Mutating a nanobody against isoprenyl transferase

The target is isoprenyl transferase from Myxococcota: MNERTLPRHIAIILDGNGRWATSRGLPRTKGHESGVHKVRLAARACHERKIPVLTVYAFSAANWSRPAEEVDNLMRICREFAEDAHDELVSRGVRVVVVGDIDDEVPTATRKATERLIADTAGGTSMTLALALNYGGRRDMVNAMRAVAAQARAGLLLPEDIDPVSVRRFLSTSELPDADLVIRTGGEQRLSDFLPFEAAFAELFFTETLWPDFSEATLDDALAFYARRQRRFGRTDEQVGRTATTAEIGSI

The starting nanobody, numbered sequentially rather than by an antibody scheme: QVQLVESGGGVVQPGRSLRLSCAASGSILSFLLSGWYRQAPGKQRELVASIVRNGAYTNYADSVKGRFTISRDNSKNTMYLQMNSLKPEDTAVYYCYALYVESVGAYDSPAYEYWGQGTQVTVSS

The predicted pose of the binder on its target:
């Protein structure tokens, strides 16, 4: 176990549920239902590997534009996850937090189940599971900018003291470290507004695997990818620091 | 749209404590930033304490650090200011404040500022 070769914070974009279902002749809701079981698997697998933080993109702010029936099903599935995983997360000492805007647009039953899960897991120290609900990264940054401006107007924050640390305190992710590894399933190779501030230096692992097919092997592939990136940096550092004639080894 | 109602003010002797409450008519989870301001006679209104939406970060004016504590109870839609070791200089009208944001889409979150009516705190021997 080498802390320098394991990420502190893994963030996952859960894509491919719909294609998984339609490729099997199933309704899209079956894909979302199958995919929710994989969130629990991912949390367990990260916990067993001593990964301190896992963030999952459970519902983006852009998902409101989907058909109303699909939105309702996604919200029901979020509620059922909070209810069904509750006892395991409590017993494993996993602390659950939410990032994003849990406001009146989130159905009351989903909001209450999530709040109960957060409250009952608040004492957990083995791992943090962050659920990105009604989350938009650029919207979160705009909100942080508004809060910074309000503090500066009040004289509690000087413009010359604004830096990444002070801004970060107003993001919905303020309790979390920056993401070290972003995993996206489903074949697309973009962030889709996920953690744009927090993932600025993350390694990006993109896989064709659809989210309902996510496995411990998928996670281990992503971790091996991450470790290879860290070993490259380690070798470059050693070479630069060891010899007076060391040429810059240069890598992207 | 959002109403903020303060309570808990009064007259107290120096060294004593008061707890102010601010009840909100809507969910305080929509408050990006909330807090307490005060205005003493003849002085400008000043921020006393603030707390961010998730509760993870609080900020205090230097004059109240270590004596005052801001908190929230999401289940009661209520914000609190615990004021300990009160001094005559703390005499003021205290106002509850909220920066409310409305989630309207992926990129649009209009913001509104709301104020309470104020509650008087008087610290005198």
């Amino acid at each position: 176990m080498n802390e320098r070769t394991l990420p502190r914070h893994i963030a996952i974009i859960l894509d491919g549920n719909g294609r998984w279902a339609t490729s099997r002749g199933l309704p899209r809701t079956k894909g979302h239902e199958s995919g929710v079981h994989k969130v629990r698997l991912a949390a367990r697998a990260c916990h067993e590997r001593k990964i301190p933080v896992l963030t999952v993109y459970a519902f983006s702010a852009a998902n409101w534009s989907r058909p109303a029936e699909e939105v309702d099903n996604l919200m029901r599935i979020c509620r059922e996850f909070a209810e069904d995983a509750h006892d395991e997360l409590v017993s494993r000492g996993v602390r659950v937090v939410v990032v994003g805007d849990i406001d009146d647009e989130v159905p009351t039953a989903t909001r209450k189940a999530t709040e109960r899960l957060i409250a009952d897991t608040a004492g957990g120290t083995s791992m943090t599971l962050a659920l990105a609900l009604n989350y938009g990264g650029r919207r979160d940054m705009v909100n942080a900018m508004r809060a910074v401006a309000a503090q500066a107007r009040a004289g509690l924050l000087l413009p010359e003291d604004i830096d990444p640390v002070s801004v970060r305190r107003f993001l919905s992710t303020s309790e979390l470290p920056d993401a070290d590894l972003v995993i996206r399933t489903g074949g697309e190779q973009r962030l889709s507004d996920f953690l744009p501030f927090e993932a600025a230096f993350a390694e990006l692992f993109f896989t064709e695997t659809l989210w309902p097919d996510f496995s411990e092997a998928t996670l281990d592939d992503a971790l091996a990818f991450y470790a290879r990136r860290q070993r490259r940096f380690g070798r470059t550092d050693e070479q630069v620091g060891r010899t007076a004639t060391t040429a810059e080894i240069g890598s992207i | 749209q959002v109403q903020l109602v303060e309570s808990g003010g009064g007259v107290v002797q120096p060294g004593r404590s008061l707890r102010l409450s601010c009840a909100a008519s809507g969910s305080i989870l929509s408050f990006l930033l909330s807090g307490w301001y005060r205005q003493a006679p003849g002085k400008q209104r000043e921020l006393v304490a603030s707390i961010v939406r998730n509760g993870a970060y609080t900020n205090y004016a230097d004059s109240v650090k270590g004596r005052f504590t801001i908190s929230r109870d999401n289940s009661k839609n209520t914000m609190y200011l615990q004021m300990n070791s009160l001094k005559p200089e703390d005499t003021a009208v205290y106002y509850c404040y909220a920066l409310y944001v409305e989630s309207v889409g992926a990129y649009d979150s209009p913001a509104y500022e709301y104020w309470g009516q104020g509650t008087q705190v008087t610290v005198s021997s």

All structures and binding effects here are computed predictions, not experimental findings.

Trial 1. Problem: In the binder's CDR3, Gly105 hydrogen-bonds through its backbone to target Arg139. What does G105T do? Solution: It is predicted to be harmless, and the starting design remains the baseline. Threonine rests against target Trp64 but gives up the backbone bond, so the changes may cancel.

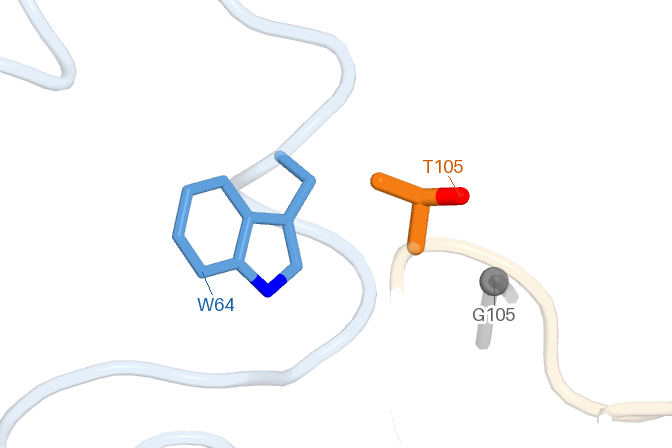
G105T beside target Trp64, with the old side chain gray, the new one orange and target residues blue. Only one of the repeated predictions is pictured each time, with dashes for its possible hydrogen bonds; the description keeps to bonds found in a majority of the models.

Trial 2. Problem: Binder Val104, in CDR3, only grazes target Glu105. How does V104R fare? Solution: It is expected to enhance affinity and becomes the baseline. Arginine forms a salt bridge with Glu105 and lies against target Trp64, while binder Ser103 gains backbone hydrogen bonds to target Asn134 and Arg139. A long, positive side chain probably suits this acidic spot.

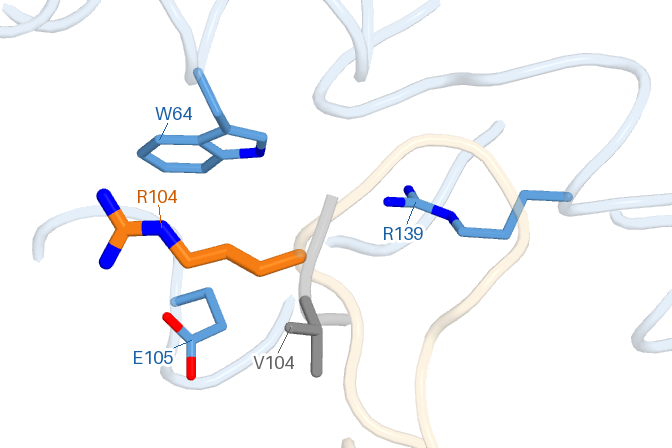
V104R with target Trp64, Glu105 and Arg139.

Trial 3. Problem: Binder Ala56, in CDR2, sits against target Glu175. What follows from A56S? Solution: The predicted effect is neutral, so alanine stays. Serine keeps the contact and hydrogen-bonds to target Ser174, perhaps only repaying the cost of taking its hydroxyl out of water.

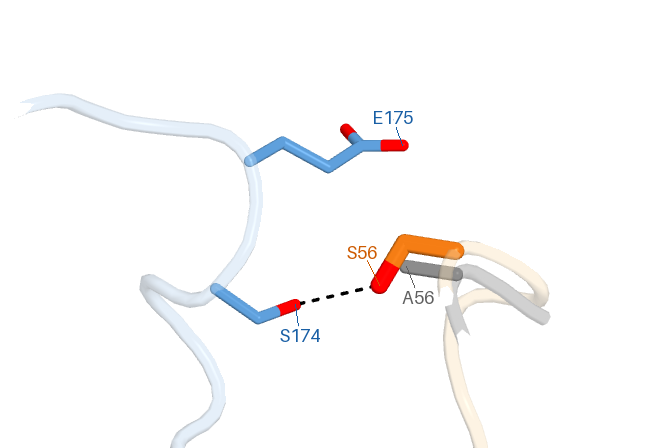
A56S with target Ser174 and Glu175.

Trial 4. Problem: Binder Ser30, in CDR1, brushes target Asp103. What is the effect of S30A? Solution: It is predicted to impair binding and is dropped. Alanine packs against Asp103, but binder Tyr57 leaves target Phe170 and binder Ser103 loses its backbone bond to target Asn134. A hydroxyl may be a better neighbor for the carboxylate.

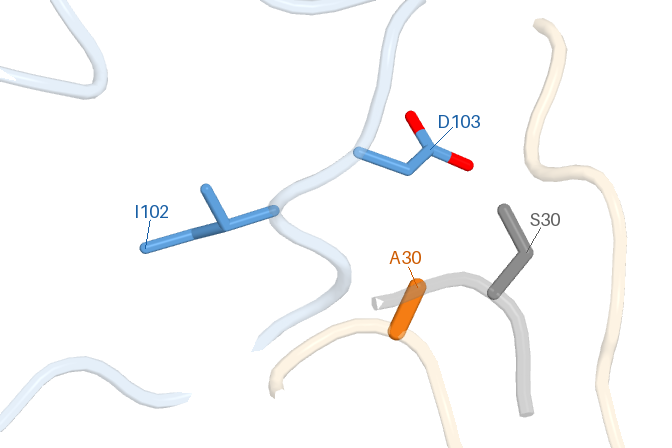
S30A with target Ile102 and Asp103.

Trial 5. Problem: Binder Ala111, in CDR3, lies against target Arg146. What happens with A111W? Solution: The result is a predicted loss, and alanine is kept. Tryptophan touches the same arginine and finds no new partner, while the Ser103 backbone bond to target Asn134 disappears. The extra bulk may nudge the loop.

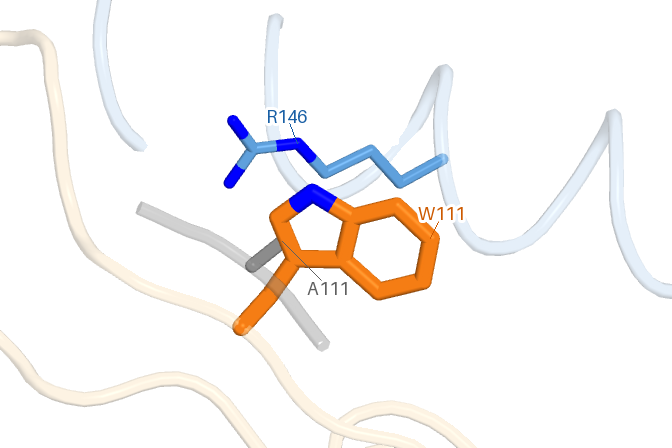
A111W with target Arg146.

Trial 6. Problem: Binder Ser30 lightly touches target Asp103, and Leu99 in CDR3 leans on target Arg146. How do S30L and L99K fare together? Solution: They are expected to reduce affinity sharply and are discarded. No reliable binding pose emerges. Lysine might be repelled by Arg146, or leucine might crowd Asp103, but neither is tested alone.

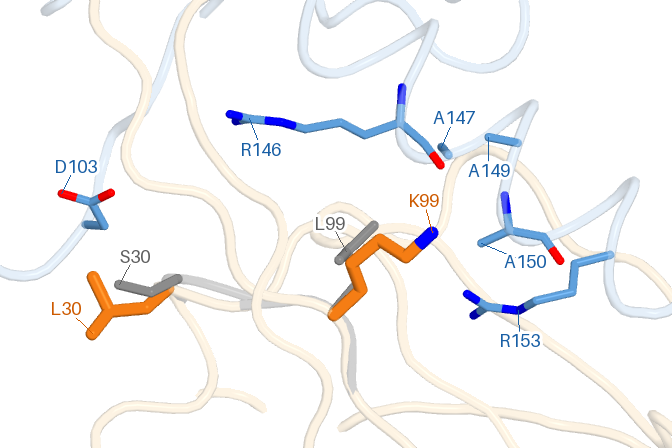
L99K and S30L overlaid on the baseline's pose, with target Asp103, Arg146, Ala147, Ala150 and Arg153.

Trial 7. Problem: Binder Tyr97, at the base of CDR3, skims target Ala150 and Arg153. What does Y97E do? Solution: It is predicted to be harmful, so tyrosine stays. Despite the nearby arginine, glutamate makes no lasting target contact. It may be too short, or the ring may help support the loop.

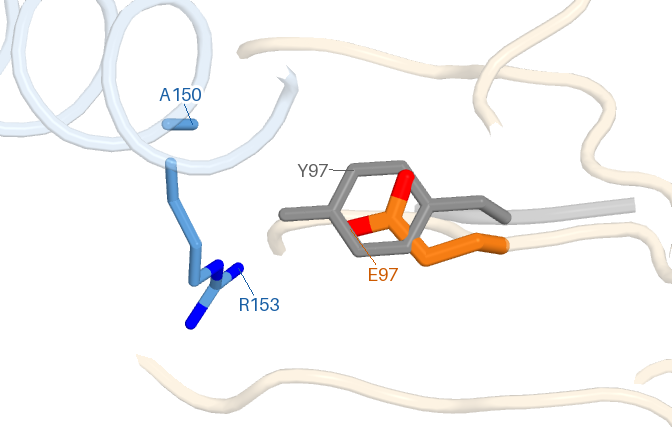
Y97E with target Ala150 and Arg153.

Trial 8. Problem: Binder Leu33, in CDR1, rests on target Gln151, and the backbone of Ser109 in CDR3 hydrogen-bonds to target Arg146. What comes of L33T with S109R? Solution: The predicted effect is strongly negative, and the baseline stands. The model cannot place this binder with confidence. A new arginine near target Arg139 and Arg146 could be repelled, though shortening Leu33 may also matter.

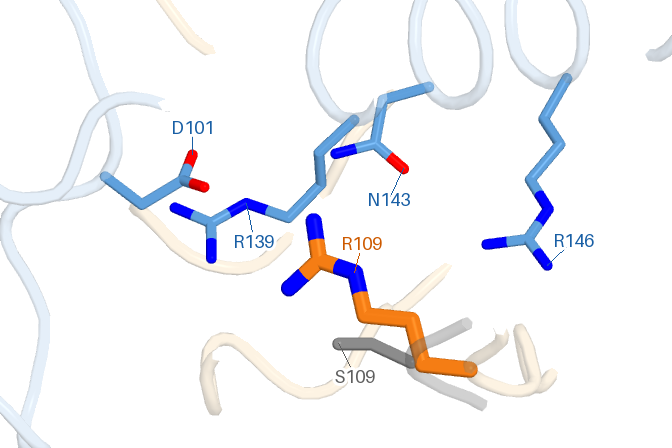
S109R with target Asp101, Arg139, Asn143 and Arg146.

Trial 9. Problem: Binder Leu33 meets target Gln151 on a helix. How does L33M fare? Solution: It is expected to reduce affinity and is set aside. Methionine touches both Ala150 and Gln151 of the target. Binder Arg53 gains a salt bridge to target Asp140, and binder Asn59 a hydrogen bond to the backbone of target Leu156. These added contacts do not explain the outcome.

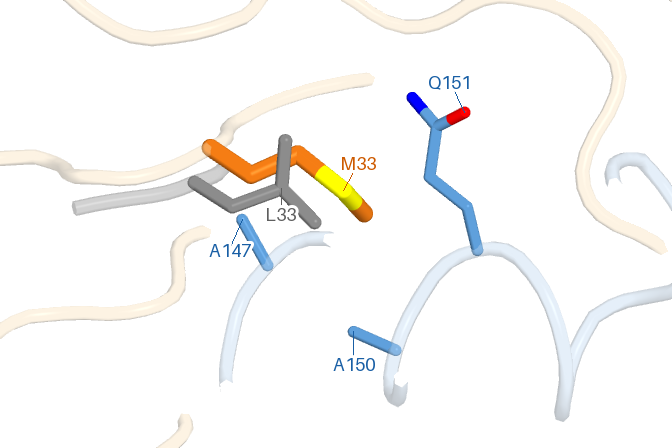
L33M with target Ala147, Ala150 and Gln151.

Trial 10. Problem: Binder Arg53, in CDR2, forms a salt bridge with target Asp101. What happens with R53H? Solution: A large predicted loss follows, and arginine is retained. Histidine settles against target Ser172 without the bridge, and the Ser103 backbone bond to target Asn134 goes too. Shorter and mostly uncharged, histidine probably cannot replace the ion pair.

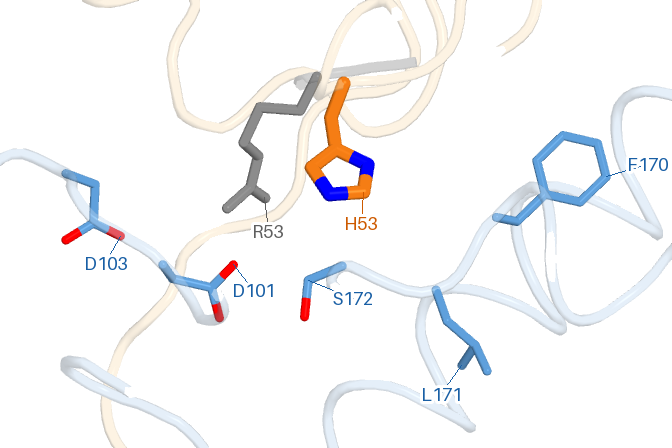
R53H with target Asp101, Asp103, Phe170, Leu171 and Ser172.

Trial 11. Problem: Binder Tyr100, in CDR3, has no persistent target contact. What is the effect of Y100K? Solution: It is predicted to improve binding and is carried forward. Lysine just reaches target Asp104, so general charge attraction may contribute. Binder Arg53 gains target Asp140 and Ser172, and binder Leu99 gains target Ala147. Binder Tyr57 and Ser103 shed contacts, including the backbone bond to target Asn134, which therefore seems dispensable.

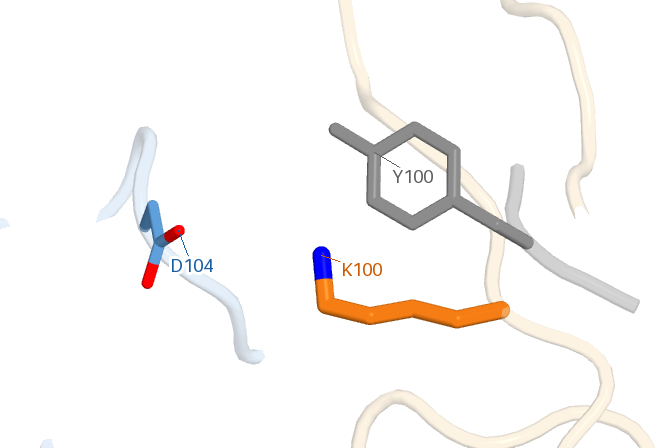
Y100K with target Asp104.

Trial 12. Problem: In this baseline, binder Arg104 only grazes target Glu105, and Ala106 in CDR3 brushes target Ala61 and Arg139. What do R104V and A106P do together? Solution: The pair is predicted to be harmful and is not kept. Valine still grazes Glu105, and proline packs against target Ala61 and Ala62. Binder Ser103 and Ser109 gain hydrogen bonds, but Leu99 leaves target Ala147. Removing the charge may hurt, consistent with trial 2, although proline could also strain the loop.

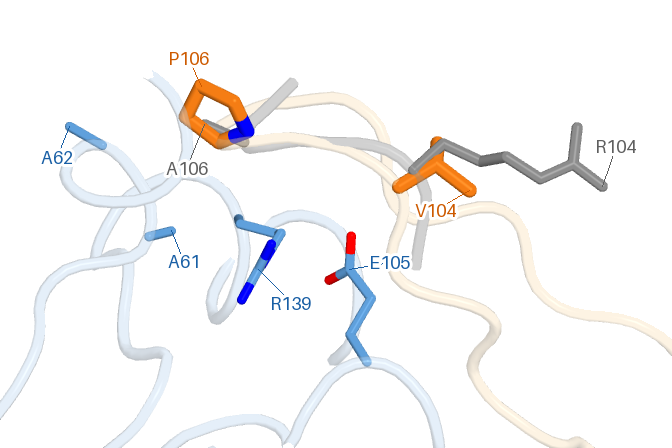
A106P and R104V with target Ala61, Ala62, Glu105 and Arg139.

Trial 13. Problem: Binder Leu29, in CDR1, contacts target Ile102 and Glu115, while Tyr57 in CDR2 lies against target Arg169. How do L29I and Y57G fare? Solution: They are predicted to impair binding greatly, leaving the baseline unchanged. Isoleucine keeps both partners, but glycine hardly reaches Arg169, and binder Leu99 loses target Arg146 and Ala147. The missing ring is the likelier cause, though it is not isolated.

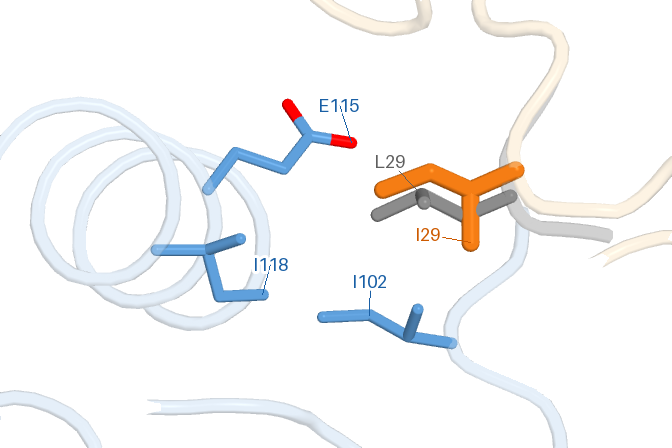
L29I with target Ile102, Glu115 and Ile118.

Trial 14. Problem: Binder Leu32, in CDR1, sits against target Asn143, and Pro110 in CDR3 skims target Arg146. What comes of L32I with P110I? Solution: This trial gives a predicted gain and becomes the baseline. Both isoleucines keep the old contacts. Binder Leu33 gains target Ala147, Ala56 gains target Glu175, and the Ser103 backbone bonds to target Asp103, while Ser30 and Arg53 lose some contacts. The loops may settle more favorably, but neither mutation can be credited alone.

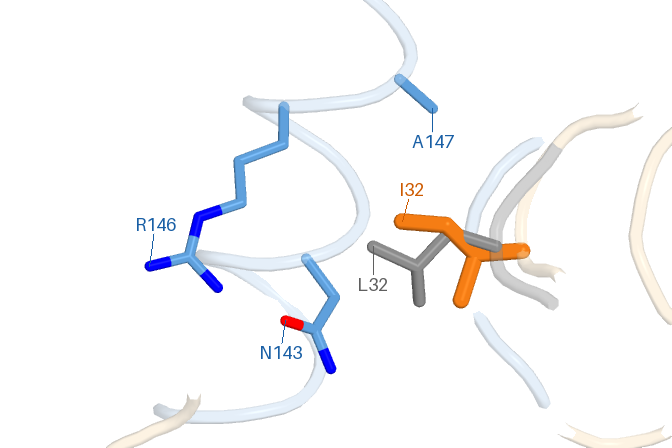
L32I with target Asn143, Arg146 and Ala147.

The best design carries L32I, Y100K, V104R and P110I, and is predicted to bind far better than the starting nanobody, with a confidently modelled interface: QVQLVESGGGVVQPGRSLRLSCAASGSILSFILSGWYRQAPGKQRELVASIVRNGAYTNYADSVKGRFTISRDNSKNTMYLQMNSLKPEDTAVYYCYALKVESRGAYDSIAYEYWGQGTQVTVSS

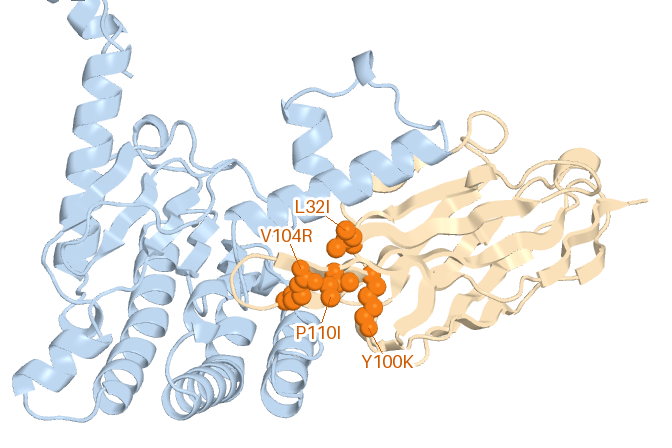
The final complex, with the target pale blue, the binder pale orange and the mutated side chains as orange spheres.

The predictions favor positive side chains facing the target's acidic loop: binder Arg53 at Asp101, Lys100 near Asp104 and Arg104 near Glu105. Along the target helix from Asn143 to Gln151, they favor aliphatic packing from binder Ile32, Leu33 and Leu99, with a small Ala111 beside Arg146. They also favor keeping binder Tyr57 against target Arg169, Tyr97 at the base of CDR3, and serine at position 30. Binder Ser50, Asn54, Asn59, Ser103 and Ser109 supply hydrogen bonds in the final model, and Glu113 pairs with target Arg153.

The predictions argue against losing the charge at binder position 53, adding bulk at 111 or replacing Leu33 with methionine. More tentatively, since the evidence comes from paired mutations, they disfavor removing the ring at 57 or placing positive residues at 99 or 109, near target Arg146.